# Mutating a minibinder against a TetR/AcrR family regulator

The target is a TetR/AcrR family transcriptional regulator C-terminal domain-containing protein from *Nocardioides*.

Target sequence: MAAVRHRRGDVVAKAVEVLDTYGLADLTMRRLASELDVRPSALYHHFTNKQYLLAAVADELLERSLKPVEDGPWDARLTAAATGLRESLLAWRDGAELVATVHAFGLGAEKVDDHVAVTLEDSGLNEALRRVVTRTVLHYVFGHATAEQTHLQAASAGALESGDDMSWGAGQEFTAGLALVVDGVRARVSTLA

Starting binder: MSEERKQKIIEALMKEQQEYFEAYEALEKQPDADEEILEEMEEGMDEMDELEDKILAYLFSSS

A model of the two together, with the target as the first chain:
Amino acid sequence: MAAVRHRRGDVVAKAVEVLDTYGLADLTMRRLASELDVRPSALYHHFTNKQYLLAAVADELLERSLKPVEDGPWDARLTAAATGLRESLLAWRDGAELVATVHAFGLGAEKVDDHVAVTLEDSGLNEALRRVVTRTVLHYVFGHATAEQTHLQAASAGALESGDDMSWGAGQEFTAGLALVVDGVRARVSTLA
Amino acid sequence: MSEERKQKIIEALMKEQQEYFEAYEALEKQPDADEEILEEMEEGMDEMDELEDKILAYLFSSS
Repeated sequence: MAAVRHRRGDVVAKAVEVLDTYGLADLTMRRLASELDVRPSALYHHFTNKQYLLAAVADELLERSLKPVEDGPWDARLTAAATGLRESLLAWRDGAELVATVHAFGLGAEKVDDHVAVTLEDSGLNEALRRVVTRTVLHYVFGHATAEQTHLQAASAGALESGDDMSWGAGQEFTAGLALVVDGVRARVSTLA
Repeated sequence: MSEERKQKIIEALMKEQQEYFEAYEALEKQPDADEEILEEMEEGMDEMDELEDKILAYLFSSS
């Protein structure tokens, strides 16, 4: 099968299709090789292991779905950045789990750090505090989005009783929790002035 | 566990996966390569990926 070759970008694109169609658990090197009609060895030429593949997939999801934040006051921009990140993660099947995991391992998805951190450049916070706020916001977004997708998966599989209140506007709960975090940051900025 | 120690464990795992793949390539290039052995080595690659998933989950699950 040496006659069939795929570029790295083609492999990543197919992996995104497998992820969004079948889910993260079905995204393996063997399954991906089958989808591309190649032997698994062809994929290992591009990616030393599955984790490097998953990191590339996470980066691709963000590239496709994470939009720049519009101009505005730093706190409105922080809110918009976190909200937009949540929407980006939820746009893909198992996207929150994939991106959060890859980011936690230090393998990729570092774009999310800058996406949040740049909103704080006009806040008056020093660099150390900006890093803490960035991490706090990211942990909140990842934790909330992952929990949302896990609950939706459980409901789809019939693991939850009909009428469970996770449909209580998970987005409204996210927004309320984010407001608490942003209020805390705003209060801290006020004490520095 | 220190982040430095976690990184060393990850690097050791990556090195072993690379060496395993190089051995696979050496065997695959033989004109009379045994397809059953190659398929078994491909299963080994999957098993190494699955084990790595578990190890990474362990390394990053504790606070």

Every structure and binding outcome here is a computational prediction, not a measurement.

## Step 1: F21V, M45L, F60Y

Do these mutations compromise recognition of the target?

Prediction: No, recognition is about the same, and the starting binder remains the current lead. On the binder's first helix, Val21 still touches target Tyr44 but loses phenylalanine's reach to target Ser41 and His45. On the second helix, Leu45 and Tyr60 preserve their predecessors' packing.

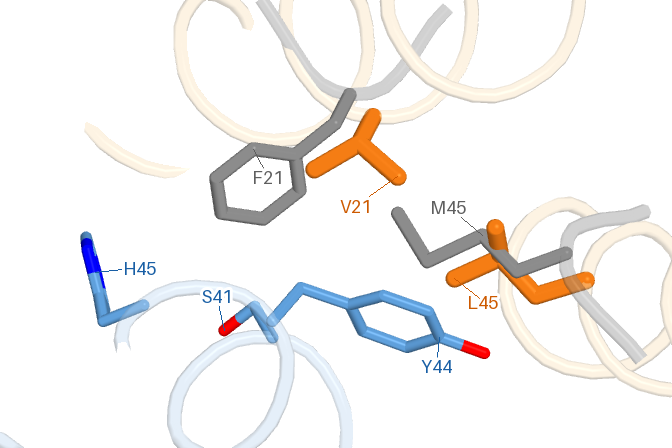
F21V and M45L beside target Ser41, Tyr44 and His45, with old side chains gray, new ones orange and target residues blue. Throughout, dashed lines are the polar contacts of just the one model drawn; the description keeps to bonds found in a majority of the models.

## Step 2: D46S, E52R

Would this variant bind more weakly than the current lead, or more strongly?

Prediction: More weakly, most likely, so it is dropped. Binder Glu52 hydrogen-bonds to target Asn49 and rests against target Gln51, while binder Asp46 only grazes target Arg30 and Tyr44. The variant cannot be placed reliably, but removing acids near a basic surface may be the cause.

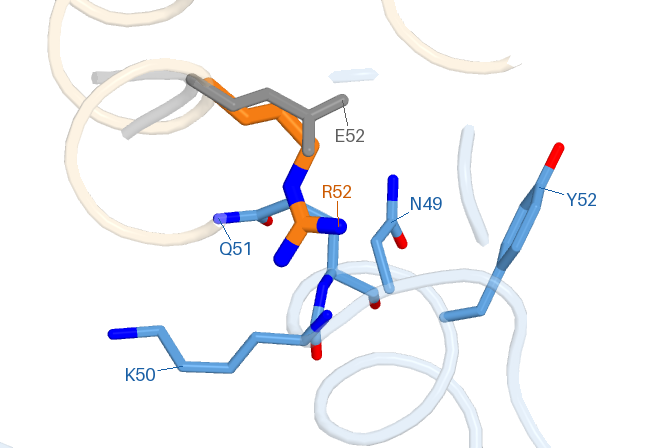
E52R overlaid on the earlier pose, near target Asn49, Lys50, Gln51 and Tyr52.

## Step 3: L56R, A57M

How do these mutations alter the interaction?

Prediction: They enhance it, and this becomes the current lead. Binder Arg56 keeps leucine's contacts with target Gln51 and Phe105 and also reaches target Leu107. Binder Met57 meets that same phenylalanine, where alanine made no lasting contact. Longer side chains probably cover this hydrophobic patch better, though their contributions cannot be separated.

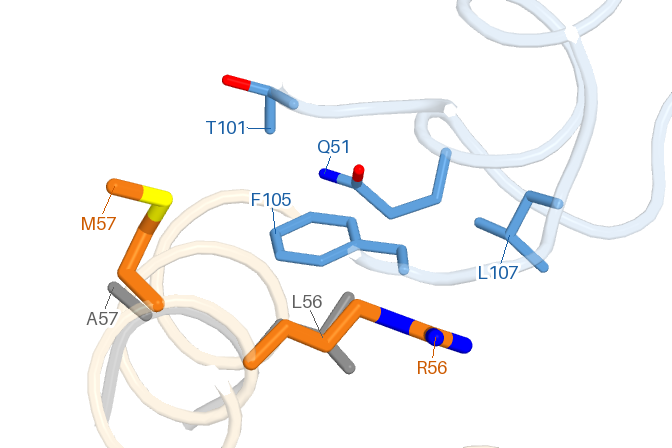
L56R and A57M with target Gln51, Thr101, Phe105 and Leu107.

## Step 4: F21V, E43Y, F60Y

If the current lead acquires these mutations, which way does binding move?

Prediction: Upward, most likely, and all three carry forward. Binder Glu43 only brushes target Arg30, whereas tyrosine lies against it and forms a hydrogen bond. Binder Val21 gives up target His45, and binder Tyr60 leaves target Phe105. Tyr43 is the plausible source of the gain, but it is not tested alone.

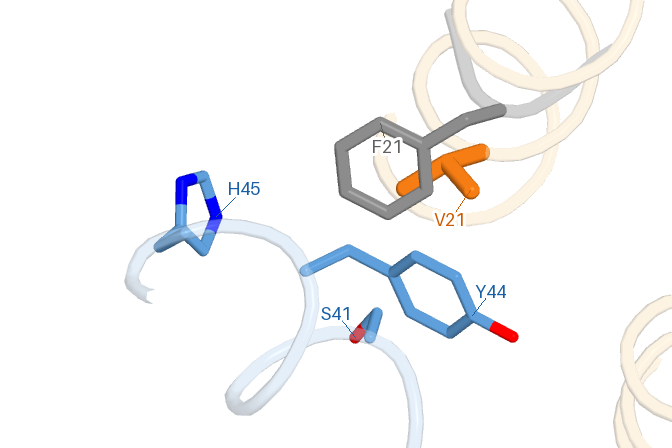
F21V beside target Ser41, Tyr44 and His45.

## Step 5: M45Y, D46N, D49E

Will these mutations let the binder engage the target more strongly?

Prediction: No, far less strongly, so the lead stands. In the lead, binder Asp46 forms a salt bridge with target Arg30, and binder Asp49 hydrogen-bonds to target Tyr44 and the backbone of target Lys50. The variant has no dependable pose. Neutralizing one acid, lengthening the other or crowding target Tyr44 with binder Tyr45 could each be responsible.

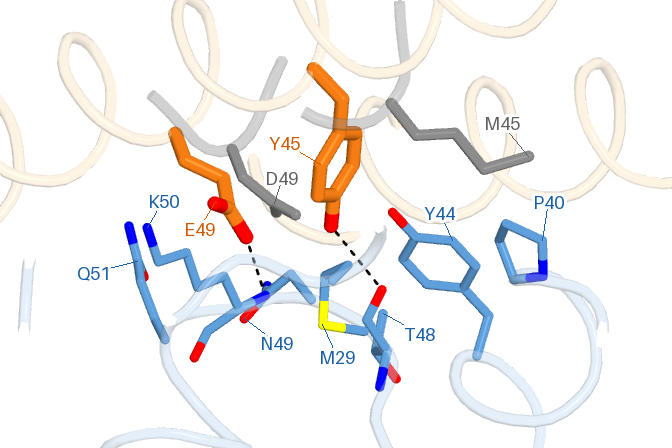
D49E and M45Y near target Pro40, Tyr44, Lys50 and Gln51.

## Step 6: M45L

For binding, is this one to keep or toss?

Prediction: Either, since binding hardly changes; the lead retains methionine. Both side chains sit against target Tyr44, suggesting that a medium-sized hydrophobic residue is enough here.

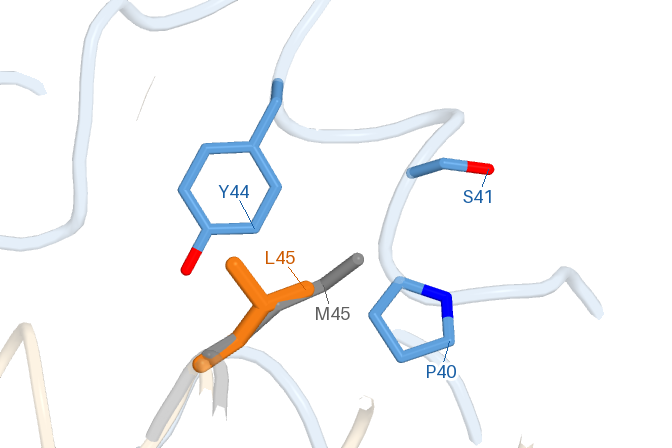
M45L with target Pro40, Ser41 and Tyr44.

## Step 7: V21I, E42A, R56G

Is recognition compromised by these mutations?

Prediction: Yes, and they are discarded. Binder Ile21 packs much as valine does, but binder Ala42 loses the salt bridge to target Arg39 and the contact with target Pro40. Binder Gly56 has no side chain to cover target Phe105 and Leu107. Either truncation could contribute.

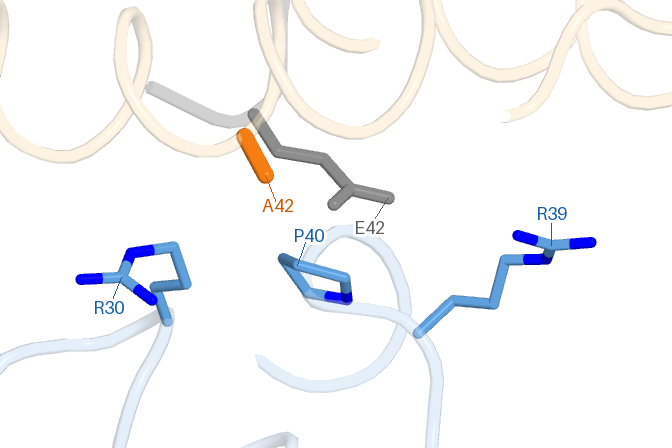
E42A near target Arg30, Arg39 and Pro40.

## Step 8: Y24Q, E25Q

Is this variant a weaker or stronger binder than the current lead?

Prediction: Weaker, most likely, and it is set aside. Binder Tyr24 hydrogen-bonds to target Arg39 and lies against both it and target Ser41; glutamine holds neither. Binder Gln25 preserves the hydrogen bond to target His45 and adds one to the target Ser41 backbone, so the missing ring seems the likelier cause.

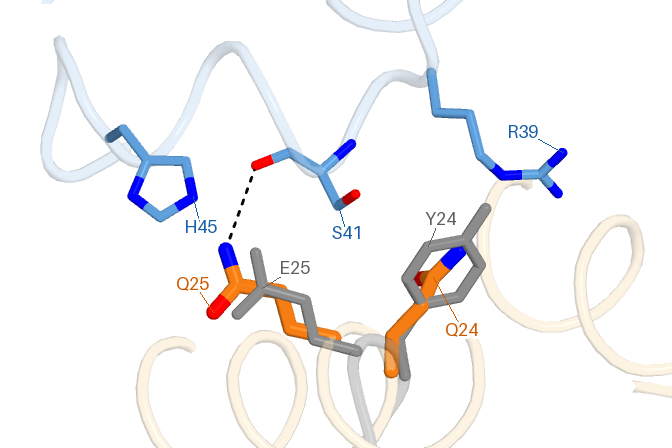
Y24Q and E25Q with target Arg39, Ser41 and His45.

## Step 9: E52H, R56F, M57Q

What do these mutations do to the interaction?

Prediction: They diminish it, leaving the lead unchanged. Binder Phe56 still covers target Phe105 and Leu107, and binder Gln57 still touches the former. The clearest loss is at binder His52, which lacks glutamate's hydrogen bond to target Asn49 and its packing on target Gln51.

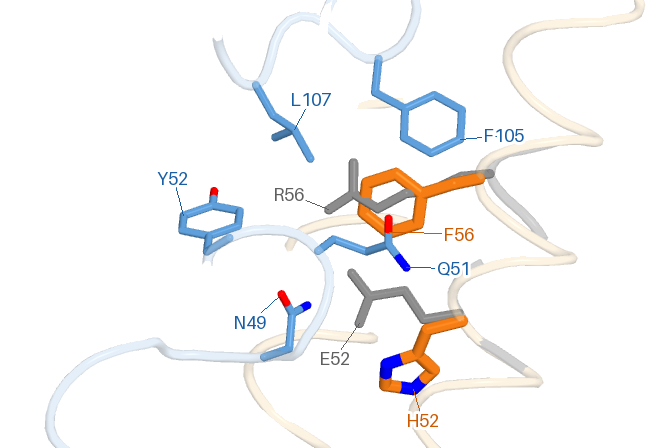
R56F and E52H with target Asn49, Gln51, Phe105 and Leu107.

## Step 10: D53G

Suppose the current lead gains this mutation: where does binding go?

Prediction: Sharply upward, and the variant becomes the current lead. At binder position 53, aspartate and glycine alike only skim target Gln51 and Phe105, so the contacts do not explain the gain. One possibility is that removing a poorly paired charge eases the approach to the hydrophobic patch.

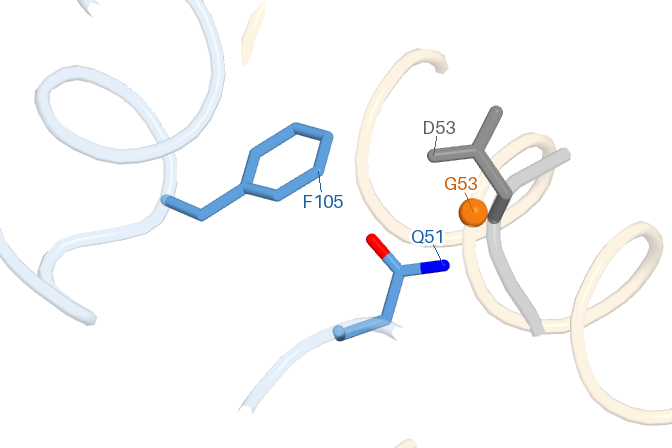
D53G beside target Gln51 and Phe105.

## Step 11: M14E, E52K, R56L

Will this variant engage the target more strongly?

Prediction: No, much less strongly, and it is dropped. Binder Glu14 adds a hydrogen bond to target Tyr52, but binder Lys52 loses the one to target Asn49, and binder Leu56 falls short of target Leu107. Lysine cannot accept hydrogen bonds through its side chain as glutamate does, which may account for part of the decline.

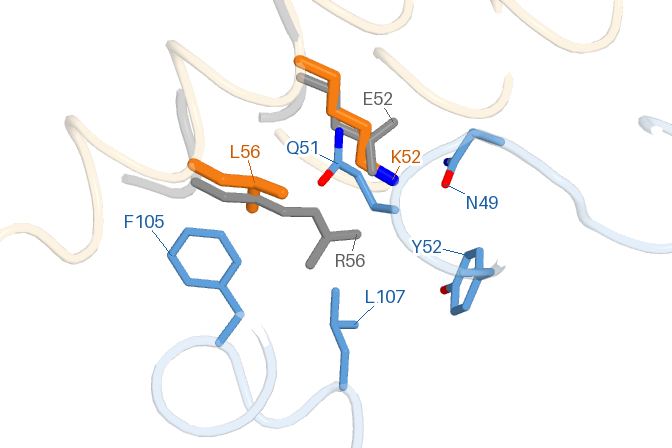
R56L and E52K with target Asn49, Gln51, Phe105 and Leu107.

## Step 12: M14E, E47D, E50D

Keep or toss, as far as binding goes?

Prediction: Either; binding is essentially unaffected and the lead stays. Binder Glu14 retains methionine's packing on target Tyr52, hydrogen-bonds to it and touches target Thr48. Binder Asp50 preserves the salt bridge to target Lys50, while position 47 remains off the interface. This suggests that step 11 suffers mainly from its other mutations.

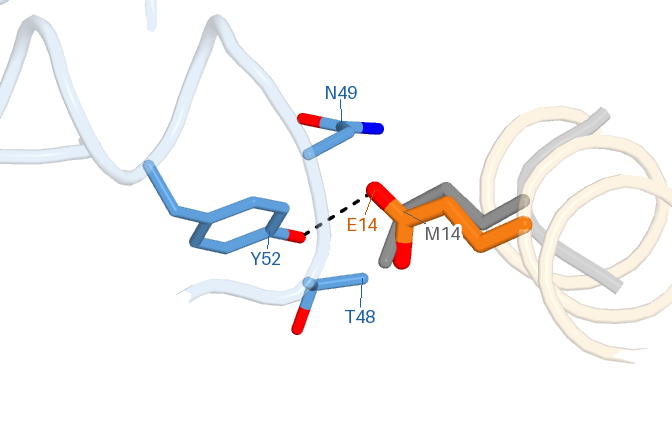
M14E near target Thr48, Asn49 and Tyr52.

## Step 13: E35R, R56H

Does this pair compromise recognition?

Prediction: Yes, severely, so it is rejected. Binder Glu35 forms a salt bridge with target Arg39, and arginine puts a like charge there instead. Binder His56 keeps target Phe105 but misses target Leu107. Repulsion and reduced coverage may both matter.

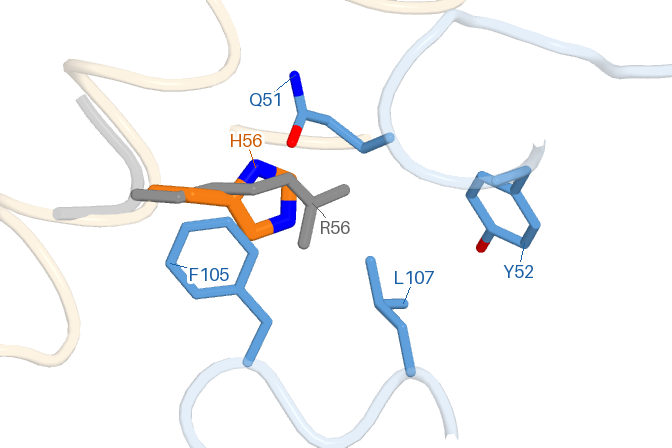
R56H with target Gln51, Tyr52, Phe105 and Leu107.

## Step 14: E28Q, D46Q, D49L

Would these mutations make binding weaker or stronger?

Prediction: Far weaker, most likely, and the lead is retained. Binder Glu28 and Asp46 pair with target Arg39 and Arg30 respectively, but glutamine cannot form salt bridges. Nor can leucine supply the side-chain hydrogen bonds of binder Asp49. No convincing pose emerges, consistent with a need for these acids.

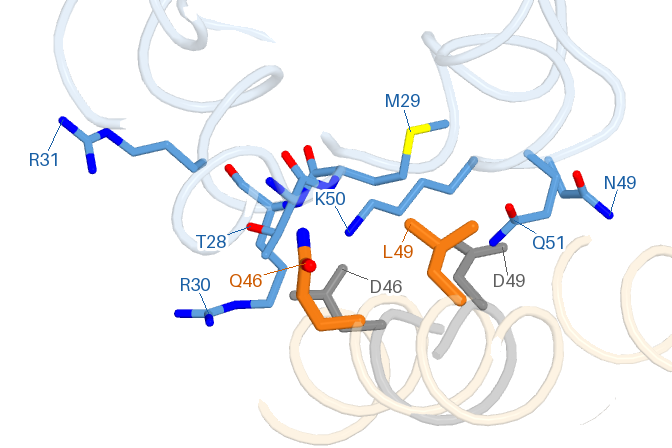
D49L and D46Q overlaid on the earlier pose, near target Arg30, Asn49, Lys50 and Gln51.

## Step 15: Q18H, L27V

How does this pair affect the interaction?

Prediction: It leaves the interaction about the same and is not adopted. Both positions lie on the binder's first helix without persistent target contact, before or after, which probably explains their tolerance.

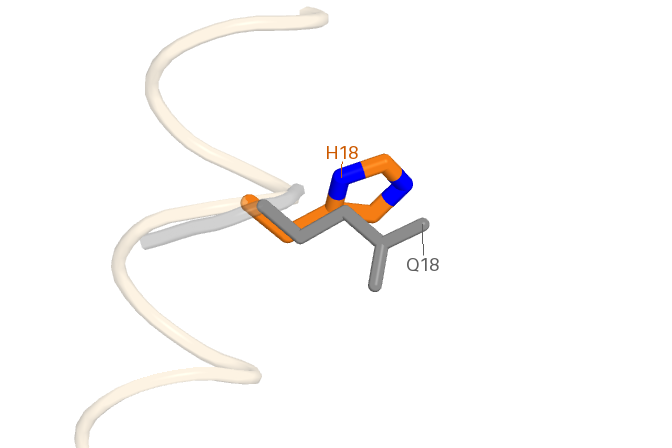
Q18H, with no target residue near enough to draw.

## Step 16: E35T, E52I

With these mutations in the current lead, which way would binding shift?

Prediction: Steeply downward, so neither is kept. Binder Thr35 loses the salt bridge to target Arg39. Binder Ile52, unable to hydrogen-bond through its side chain, only grazes target Asn49 and Gln51. Lost polar pairing is the likely cause, even without a charge reversal.

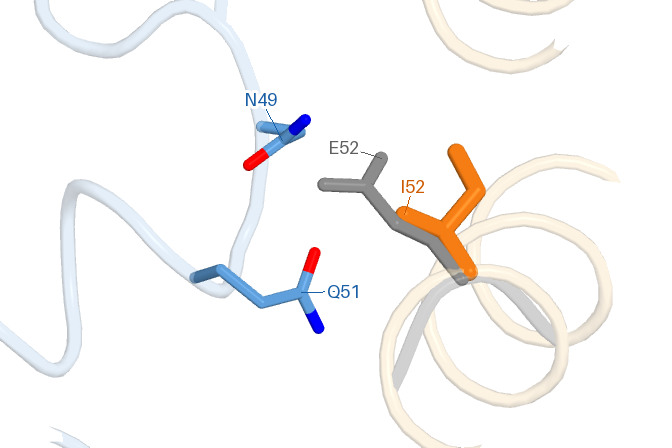
E52I beside target Asn49 and Gln51.

## Step 17: V21Q, E42V, E52D

Will these mutations strengthen engagement with the target?

Prediction: No, it is about as strong, and the lead stands. Binder Asp52 preserves the hydrogen bond to target Asn49. Binder Val42 loses the salt bridge to target Arg39 but still packs against target Arg30 and Pro40. Binder Gln21 keeps target Tyr44 and adds a hydrogen bond to the target Thr48 backbone, perhaps compensating.

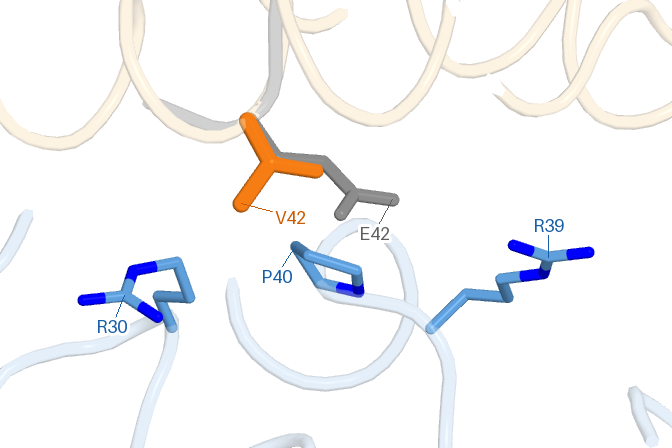
E42V near target Arg30, Arg39 and Pro40.

## What this target wants from a binder

The best design comes from step 10 and carries F21V, E43Y, D53G, L56R, A57M and F60Y. It is predicted to bind far better than the starting binder.

Final binder: MSEERKQKIIEALMKEQQEYVEAYEALEKQPDADEEILEEMEYGMDEMDELEGKIRMYLYSSS

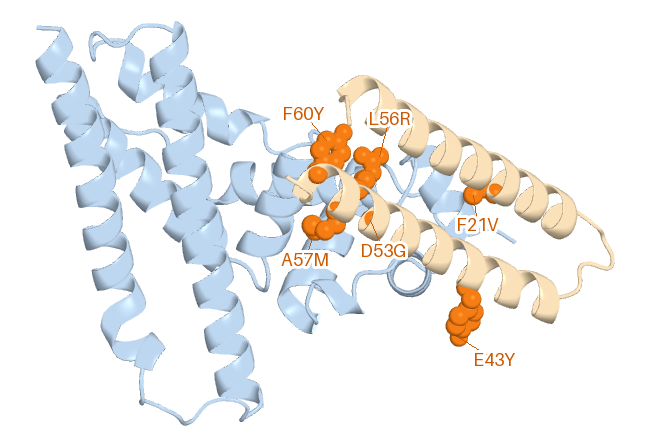
The final complex, with the target pale blue, the binder pale orange and side chains that differ from the start as orange spheres.

The predictions favor an acidic binder face: Glu28 and Glu35 toward target Arg39, Asp46 toward target Arg30, Asp49 between target Tyr44 and Lys50, and an acid at position 52 toward target Asn49. They also favor binder Tyr24 near target Ser41, binder Tyr43 on target Arg30, and methionine or leucine at position 45 on target Tyr44. By the target's Phe105 and Leu107 patch, they prefer binder Arg56, Met57 and Gly53.

Binder positions 14, 18, 21, 27 and 47 appear more forgiving. The predictions argue against neutralizing or reversing the key acids, replacing Arg56, or leaving aspartate at position 53. Most of these preferences come from grouped mutations; only the predicted gain from D53G and the tolerance of M45L are isolated.